Designing a minibinder for a cyanobacterial SRPBCC family protein

How does a small protein grip a surface made mostly of oily side chains? This site, on an SRPBCC family protein from Cyanophyceae, combines a helix rich in aromatic residues with neighbouring hydrophobic strands and loops. A 70-residue binder must fit those shapes while accommodating the polar groups among them. All structures and binding changes here are computed, and none has been measured.

Target sequence: MTHPQVFEQSIEINASATVVEQCITDNTLMHQWLNPVLRCEPVGEWRTDLGSKCRFIIQIPVLRLGLNCTIVERKPGLIVWGFEGYFKGRDRWECQPVSQKTVLLNRFEFEIPNPLVRFGFNTFATTWTQKDMQAQLQRLKRVAEGIKN

Starting binder: NSRSDRRYTVTLGGEERIVTSDVYRSQAREPRAIARRAGDPDAVAFFLIADYWAAVLDGMDPAEWARDVQ

Co-folded model of the target and the binder:
Amino acid sequence: MTHPQVFEQSIEINASATVVEQCITDNTLMHQWLNPVLRCEPVGEWRTDLGSKCRFIIQIPVLRLGLNCTIVERKPGLIVWGFEGYFKGRDRWECQPVSQKTVLLNRFEFEIPNPLVRFGFNTFATTWTQKDMQAQLQRLKRVAEGIKN
Amino acid sequence: NSRSDRRYTVTLGGEERIVTSDVYRSQAREPRAIARRAGDPDAVAFFLIADYWAAVLDGMDPAEWARDVQ
Repeated sequence: MTHPQVFEQSIEINASATVVEQCITDNTLMHQWLNPVLRCEPVGEWRTDLGSKCRFIIQIPVLRLGLNCTIVERKPGLIVWGFEGYFKGRDRWECQPVSQKTVLLNRFEFEIPNPLVRFGFNTFATTWTQKDMQAQLQRLKRVAEGIKN
Repeated sequence: NSRSDRRYTVTLGGEERIVTSDVYRSQAREPRAIARRAGDPDAVAFFLIADYWAAVLDGMDPAEWARDVQ
């Protein structure tokens, strides 16, 4: 059963593409803009080279839910995680320099294998998730622009 | 603005409805119970996460939430 969904969002950031990329690839900086219930934890040493692994965790008081993530594409200004678990797909981050600024594009492409989870997501979480992703981009913008000083 | 004014979207049968936190959480309770009876811990986890988010954004203390759903 295939039912892929794609969420795409972008934001203009008044910082260099190098600084923006740092916010996405530095594990400490990442947790300044991720939603507080989300963590990206290394498997072994934190790295973002091609093939590097991490776990994307949703953590609330009574439970911890994770996705296994691997860097599947990497070059300057481009980071793509492939993920598997309750959701499977790809999370693509692209930093496009435009003049003295950066346009950051995020493409989250996924499917949900479990029919009950898929029903719950499509019924209760689609709009909320897109709003949360945009809020994350706004926080990332603030973090990146703060580094630029 | 106010957390008590927060609104959520529920999509059923292709129709979107804007609901309060209380209605959102109430409507998710039946599918969670179905998931629990089916022995599907992944689906139960998903519905708990959705419930947590709605409750905590509406001002519930996380420890209170944990007791409430037990």

Each mutant is made from the working design, the best binder so far, and compared with it.

1. Q: What does glutamine in place of Val10 do, where the binder's first strand meets target Phe124? A: It is predicted to diminish binding. Glutamine lies against target Thr123 instead, and binder Phe46 loses target Ala125. A flexible polar side chain is probably a poorer partner for the aromatic ring.

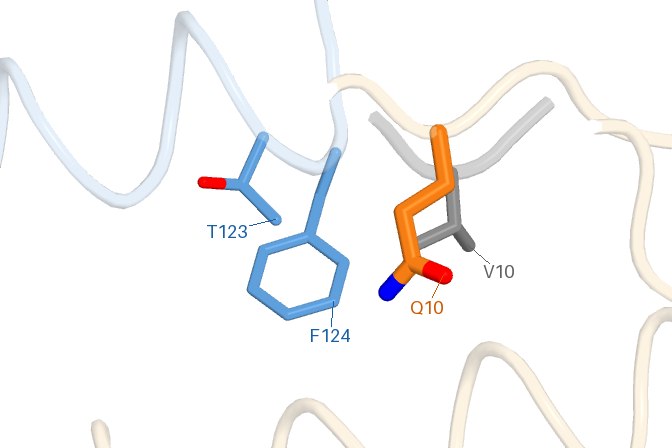
Glutamine in place of Val10 near target Thr123 and Phe124, with the old side chain gray, the new one orange and target residues blue. Throughout, dashed lines are the polar contacts of just the one model drawn; only those that persist from model to model count as bonds in the text.

2. Q: What about leucine in place of Thr9, aspartate in place of Pro31 and valine in place of Trp53? The originals touch target Thr127, Phe119 and the Asn35/Val37/Trp128 patch, respectively. A: The trio is predicted to diminish binding, and no reliable pose emerges. A charge beside Phe119 may be unwelcome, but the mutations cannot be judged separately here.

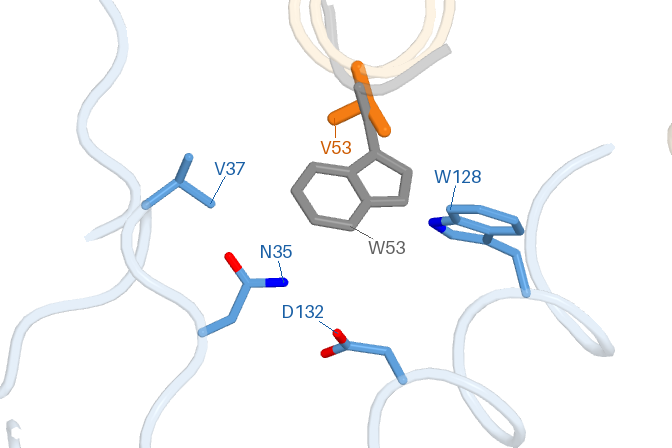
Valine in place of Trp53, with target Asn35, Val37, Trp128 and Asp132.

3. Q: How does the binder take isoleucine in place of Leu12 and valines in place of Leu48 and Ile49? Leu12 meets target Phe119 and Thr123; the others, in the second helix, share target Leu63, with Ile49 also reaching Ile58 and Leu65. A: The model predicts diminished binding. Ile12 only grazes Thr123, and Val49 loses Leu63, though Val48 keeps it. Shorter side chains may leave this hydrophobic patch underfilled.

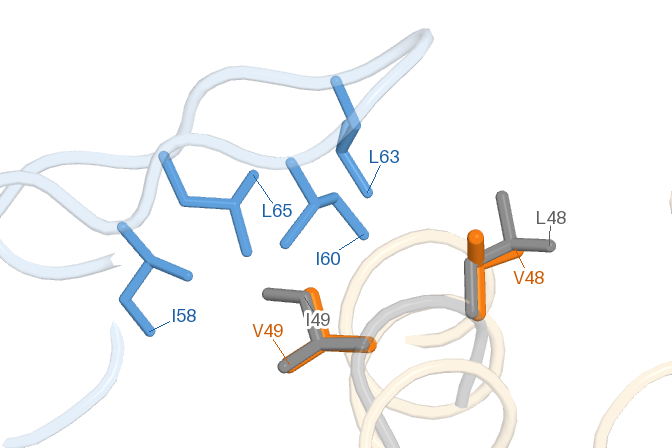
Valines in place of Leu48 and Ile49, with target Ile58, Ile60, Leu63 and Leu65.

4. Q: What follows from lysine in place of Phe46, leucine in place of Phe47 and tyrosine in place of Pro62? Phe46 covers target Val117, Gly120, Phe121 and Ala125, Phe47 covers Gly120 and Phe124, and Pro62 brushes target Pro61. A: Together they are predicted to diminish binding sharply, leaving no credible pose. Trading central rings for a charge and a smaller side chain plausibly undermines the hydrophobic core.

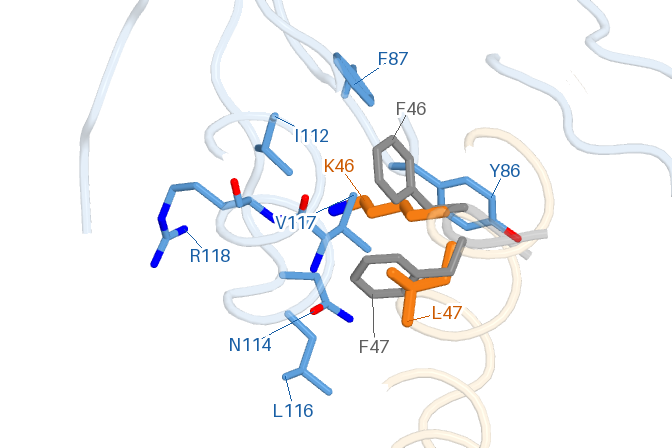
Lysine in place of Phe46 and leucine in place of Phe47, overlaid on the earlier pose near target Tyr86, Leu116 and Val117.

5. Q: What happens with alanine in place of Leu12, the strand residue against target Phe119 and Thr123? A: Predicted binding is essentially unchanged. Alanine makes no lasting target contact, so the leucine's contacts appear dispensable.

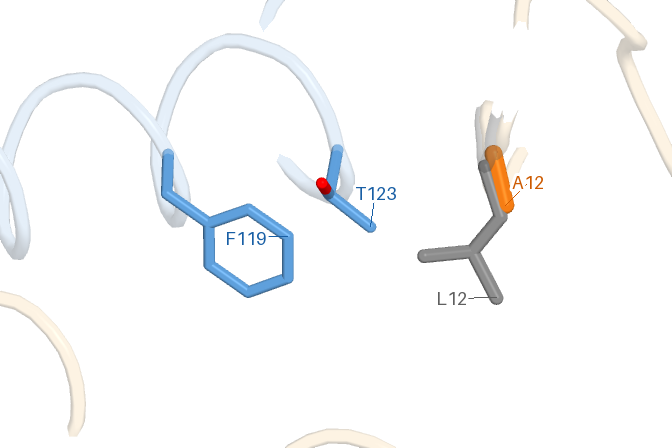
Alanine in place of Leu12, with target Phe119 and Thr123.

6. Q: What of isoleucine in place of Val10, aspartate in place of Tyr24 and serine in place of Pro62? Val10 and Tyr24 both touch target Phe124, the tyrosine also hydrogen-bonding to its backbone, while Pro62 skims target Pro61. A: This set is predicted to diminish binding greatly, and its placement is uncertain. Aspartate beside an oily ring is a likely culprit, though untested alone.

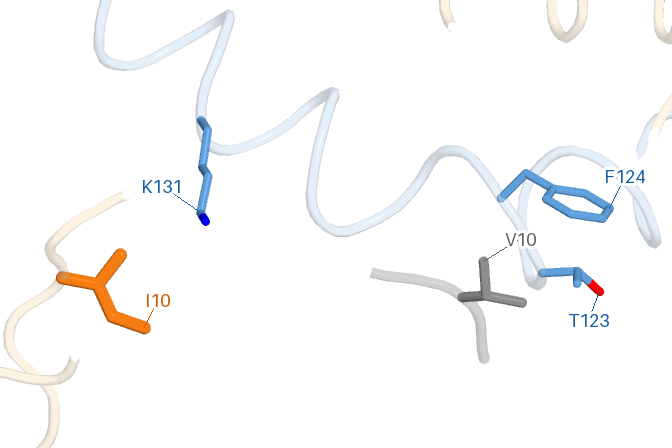
Isoleucine in place of Val10, overlaid on the earlier pose with target Thr123, Phe124 and Lys131.

7. Q: What does valine in place of Trp53 do alone, given that the tryptophan spans target Asn35, Val37 and Trp128? A: It leaves predicted binding about level. Valine retains only Trp128, which seems sufficient. The second mutant's loss therefore probably involves its other mutations.

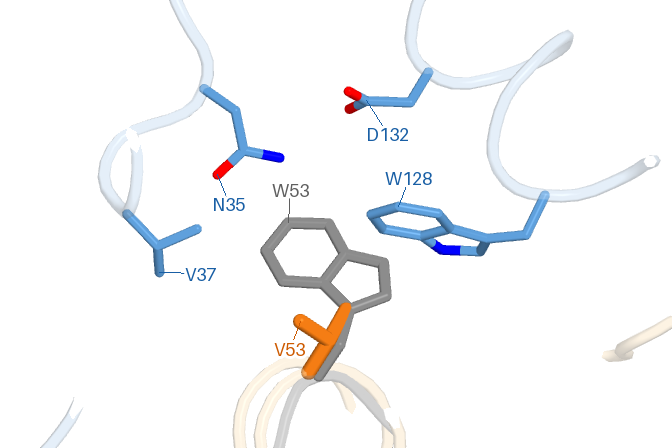
Valine in place of Trp53, beside target Asn35, Val37 and Trp128.

8. Q: What comes of valine in place of Ala28, which faces target Phe124 from the first helix? A: It is predicted to boost binding greatly, and this mutant becomes the working design. Valine keeps the Phe124 contact, probably filling space that alanine leaves open. Elsewhere, binder Asp42 and Phe46 gain backbone hydrogen bonds to target Tyr86 and binder Ile49 loses target Leu65, suggesting that the binder settles differently.

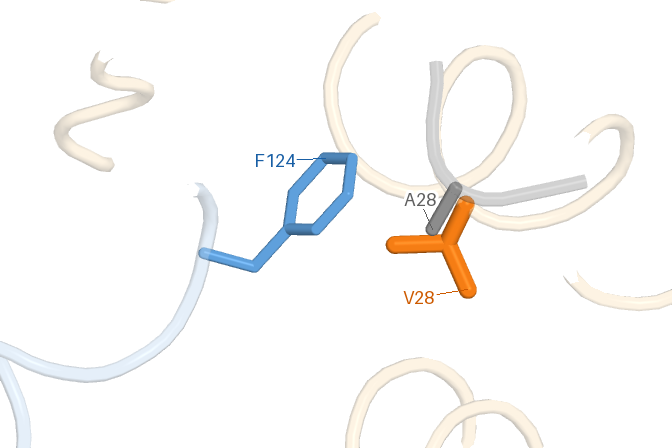
Valine in place of Ala28, with target Phe124.

9. Q: How about aspartate in place of Thr11, tryptophan in place of Phe47 and tyrosine in place of Gln70? Thr11 bonds backbone to backbone with target Thr123, Phe47 now touches target Leu116, Gly120 and Phe124, and Gln70 grazes target Val62. A: Binding is predicted to diminish steeply, with no dependable pose. Tryptophan might crowd the target helix, or aspartate might unsettle the strand.

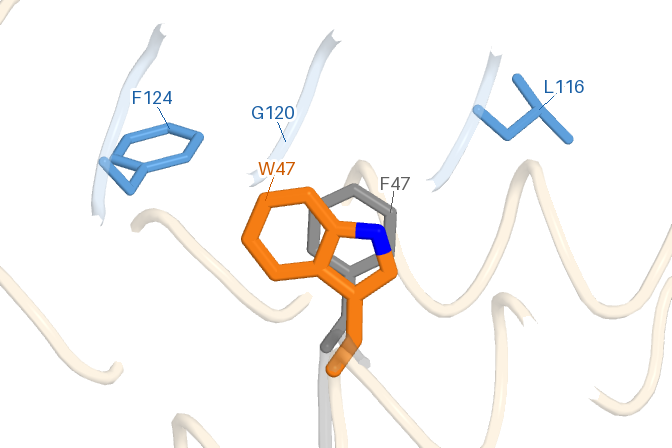
Tryptophan in place of Phe47, with target Leu116, Gly120 and Phe124.

10. Q: What results from methionine in place of Gln27 and phenylalanines in place of Ala35 and Tyr52? Gln27 touches target Phe124, Ala35 skims target Leu116, and Tyr52 rests on target Ile60 and Pro61. A: The combination is predicted to diminish binding. Met27 keeps Phe124, Phe35 engages Leu116, and Phe52 adds target Val37, but binder Phe47 loses Leu116. The added bulk may displace existing packing.

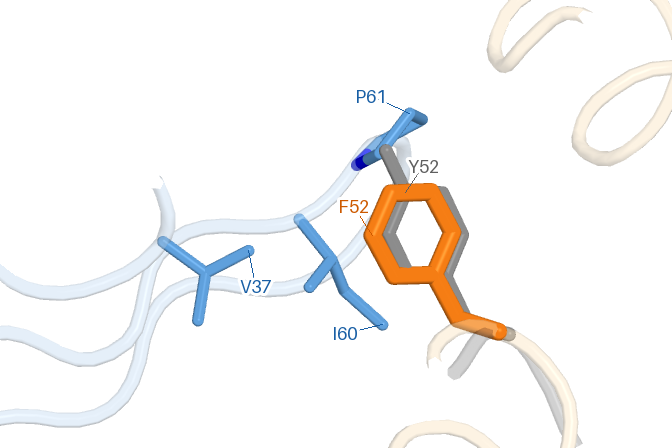
Phenylalanine in place of Tyr52, with target Val37, Ile60 and Pro61.

11. Q: And leucine in place of Ala43, phenylalanine in place of Tyr52 and glutamate in place of Leu57? Along the second helix, Ala43 meets target Leu116, Tyr52 meets Ile60 and Pro61, and Leu57 brushes Trp128. A: A large drop in binding is predicted. Leu43 adds target Val117 and Phe52 adds Val37, while Glu57 finds no stable partner. Binder Asp40 loses its hydrogen bond to target Asn114, and binder Phe47 loses Leu116 and Gly120, perhaps because the leucine wedges the surfaces apart.

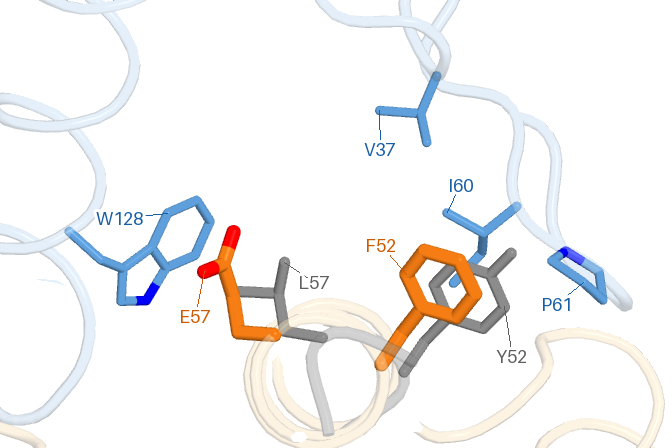
Phenylalanine in place of Tyr52 and glutamate in place of Leu57, with target Val37, Ile60, Pro61 and Trp128.

12. Q: What is the effect of phenylalanine in place of Tyr24, which lies against target Phe124 and hydrogen-bonds to its backbone? A: It is predicted to diminish binding. The ring contact survives, but that bond goes, as do the binder's backbone bonds to target Tyr86, which binder Asp42 now hydrogen-bonds differently. In this setting, the hydroxyl seems to help position the binder.

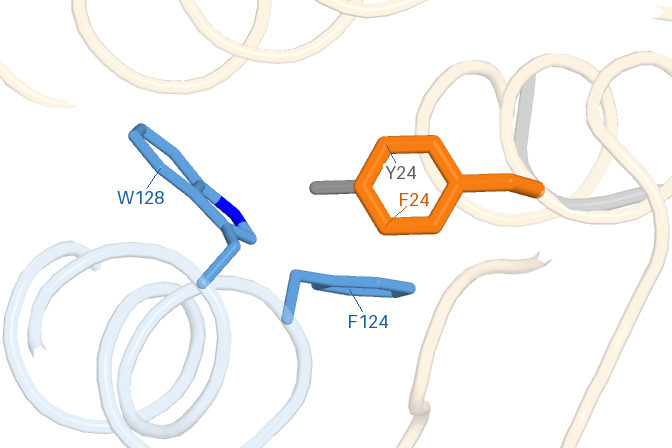
Phenylalanine in place of Tyr24, with target Phe124 and Trp128.

13. Q: What happens with serine in place of Asp40, histidine in place of Phe46 and valine in place of Phe47? Asp40 hydrogen-bonds to target Asn114 from a loop, and the phenylalanines cover the target helix around Gly120. A: These are predicted to diminish binding severely, and the model cannot place the binder with confidence. Glycine leaves a hollow that large nonpolar rings probably fill best, though the Asp40 mutation may contribute.

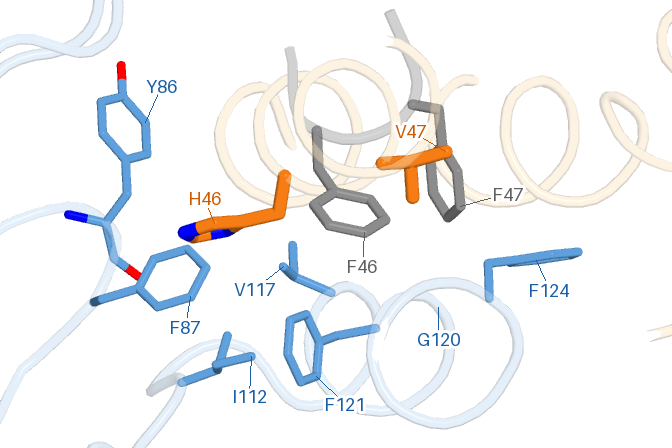
Histidine in place of Phe46 and valine in place of Phe47, with target Val117, Gly120, Phe121 and Phe124.

14. Q: Does methionine in place of Gln70, the terminal residue grazing target Val62, matter? A: Little change in binding is predicted. Methionine makes fuller contact with Val62, but a presumably mobile chain end may gain little from it.

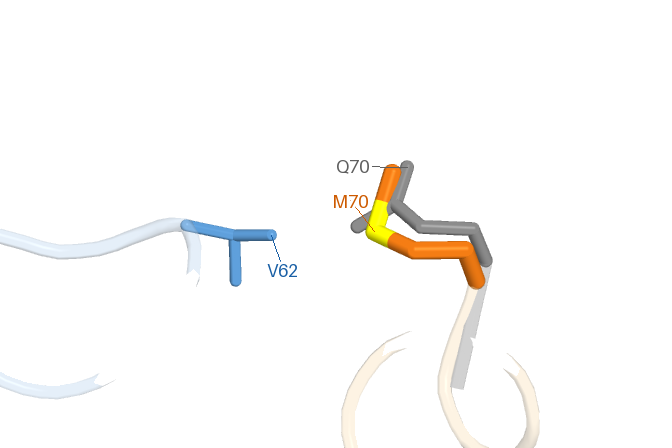
Methionine in place of Gln70, with target Val62.

15. Q: How does histidine in place of Val10 fare against target Phe124? A: Predicted binding diminishes. Histidine still touches Phe124, while binder Leu12 loses target Phe119, a contact that earlier looked dispensable. As with glutamine, a larger, more polar residue seems to suit this strand position less well than valine.

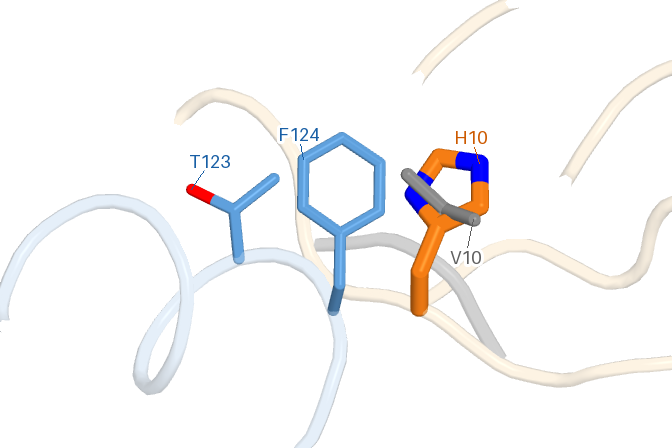
Histidine in place of Val10, with target Thr123 and Phe124.

16. Q: What about phenylalanine in place of Tyr24, isoleucine in place of Trp53 and glutamate in place of Leu57? Tyr24 touches and hydrogen-bonds to target Phe124, while Trp53 rests on target Trp128 and Leu57 skims it. A: They are predicted to boost binding greatly, and all three enter the working design. Phe24 keeps its ring contact, Ile53 keeps Trp128, and Glu57 both lies against Trp128 and hydrogen-bonds to it. Binder Tyr8 also gains Trp128, and binder Leu48 gains target Leu63. The smaller residue at 53 may let its neighbours close around the target's indole. Since Phe24 alone and Glu57 in other company both appear in predicted losses, the gain seems to depend on context.

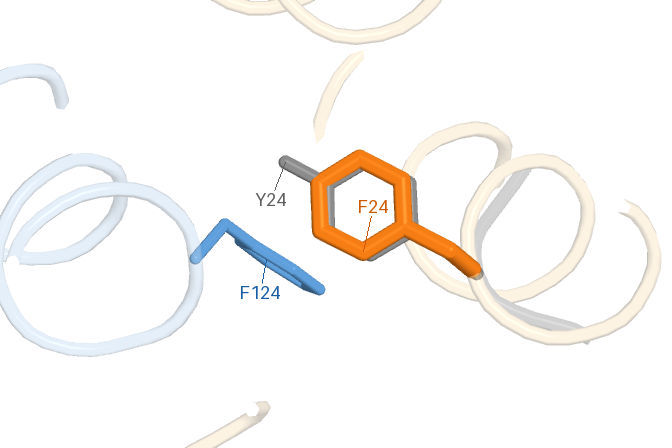
Phenylalanine in place of Tyr24, with target Phe124.

17. Q: What do glycine in place of Ser4, alanine in place of Ser21 and leucine in place of Gln27 do? Neither serine holds a target contact, and Gln27 touches target Phe124. A: Binding is predicted to stay much the same. Gly4 and Ala21 remain clear of the target and Leu27 keeps Phe124, so position 27 apparently tolerates either chemistry.

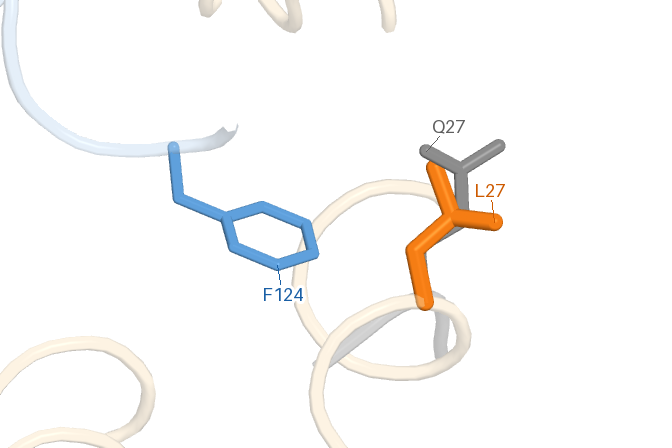
Leucine in place of Gln27, with target Phe124.

18. Q: What follows from alanines in place of Pro31 and Asp40, with glutamine in place of Glu57? Pro31 now touches target Phe124, and the acids hydrogen-bond to target Asn114 and Trp128, respectively. A: The mutant is predicted to diminish binding heavily and has no trustworthy pose. Disturbing polar anchors at both ends of the second helix could explain this, as could losing the proline.

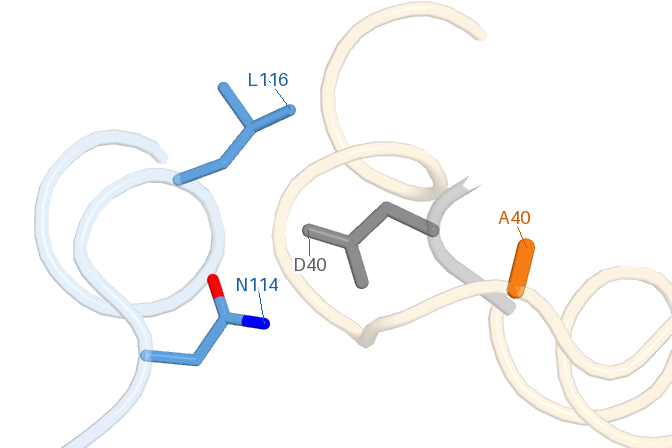
Alanine in place of Asp40, overlaid on the earlier pose with target Asn114 and Leu116.

19. Q: What does valine in place of Arg6 do, in a loop with no persistent target contact? A: The prediction is for no real change in binding. Valine makes no lasting contact either, so this position probably lies outside the interface.

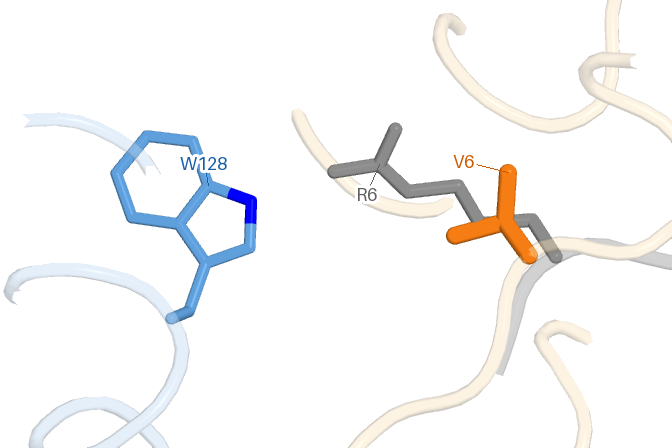
Valine in place of Arg6, with target Trp128.

The best design is mutant 16, carrying Val28, Phe24, Ile53 and Glu57. Its modelled interface is confident, and it is predicted to bind far better than the starting binder.

Final binder: NSRSDRRYTVTLGGEERIVTSDVFRSQVREPRAIARRAGDPDAVAFFLIADYIAAVEDGMDPAEWARDVQ

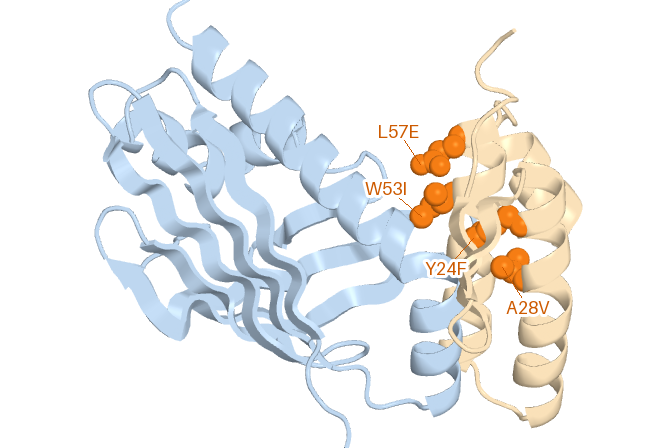
The final complex, with the target pale blue, the binder pale orange and side chains that differ from the start as orange spheres.

What does this target want? The predictions favor a snug nonpolar collar around target Phe124, with valines at binder positions 10 and 28 and an aromatic ring at 24. They favor keeping binder Phe46 and Phe47 over the target helix near Gly120, and Leu48, Ile49, Tyr52 and Trp65 against the target's Ile58 to Leu65 stretch. At target Trp128, they favor binder Ile53 and Glu57, introduced together with Phe24. Modelled hydrogen bonds join binder Thr11 to target Thr123, Asp40 to Asn114, and the backbone of Asp42 and Phe46 to Tyr86.

The predictions disfavor larger polar residues at binder position 10. Less certainly, because these changes come in groups, they also disfavor replacing the central phenylalanines, putting aspartate at 24 or 31, adding bulk at 35 or 43, and removing the acids at 40 and 57. Binder positions 4, 6, 12, 21, 27 and 70 appear tolerant, and an extra contact alone does not assure better predicted binding.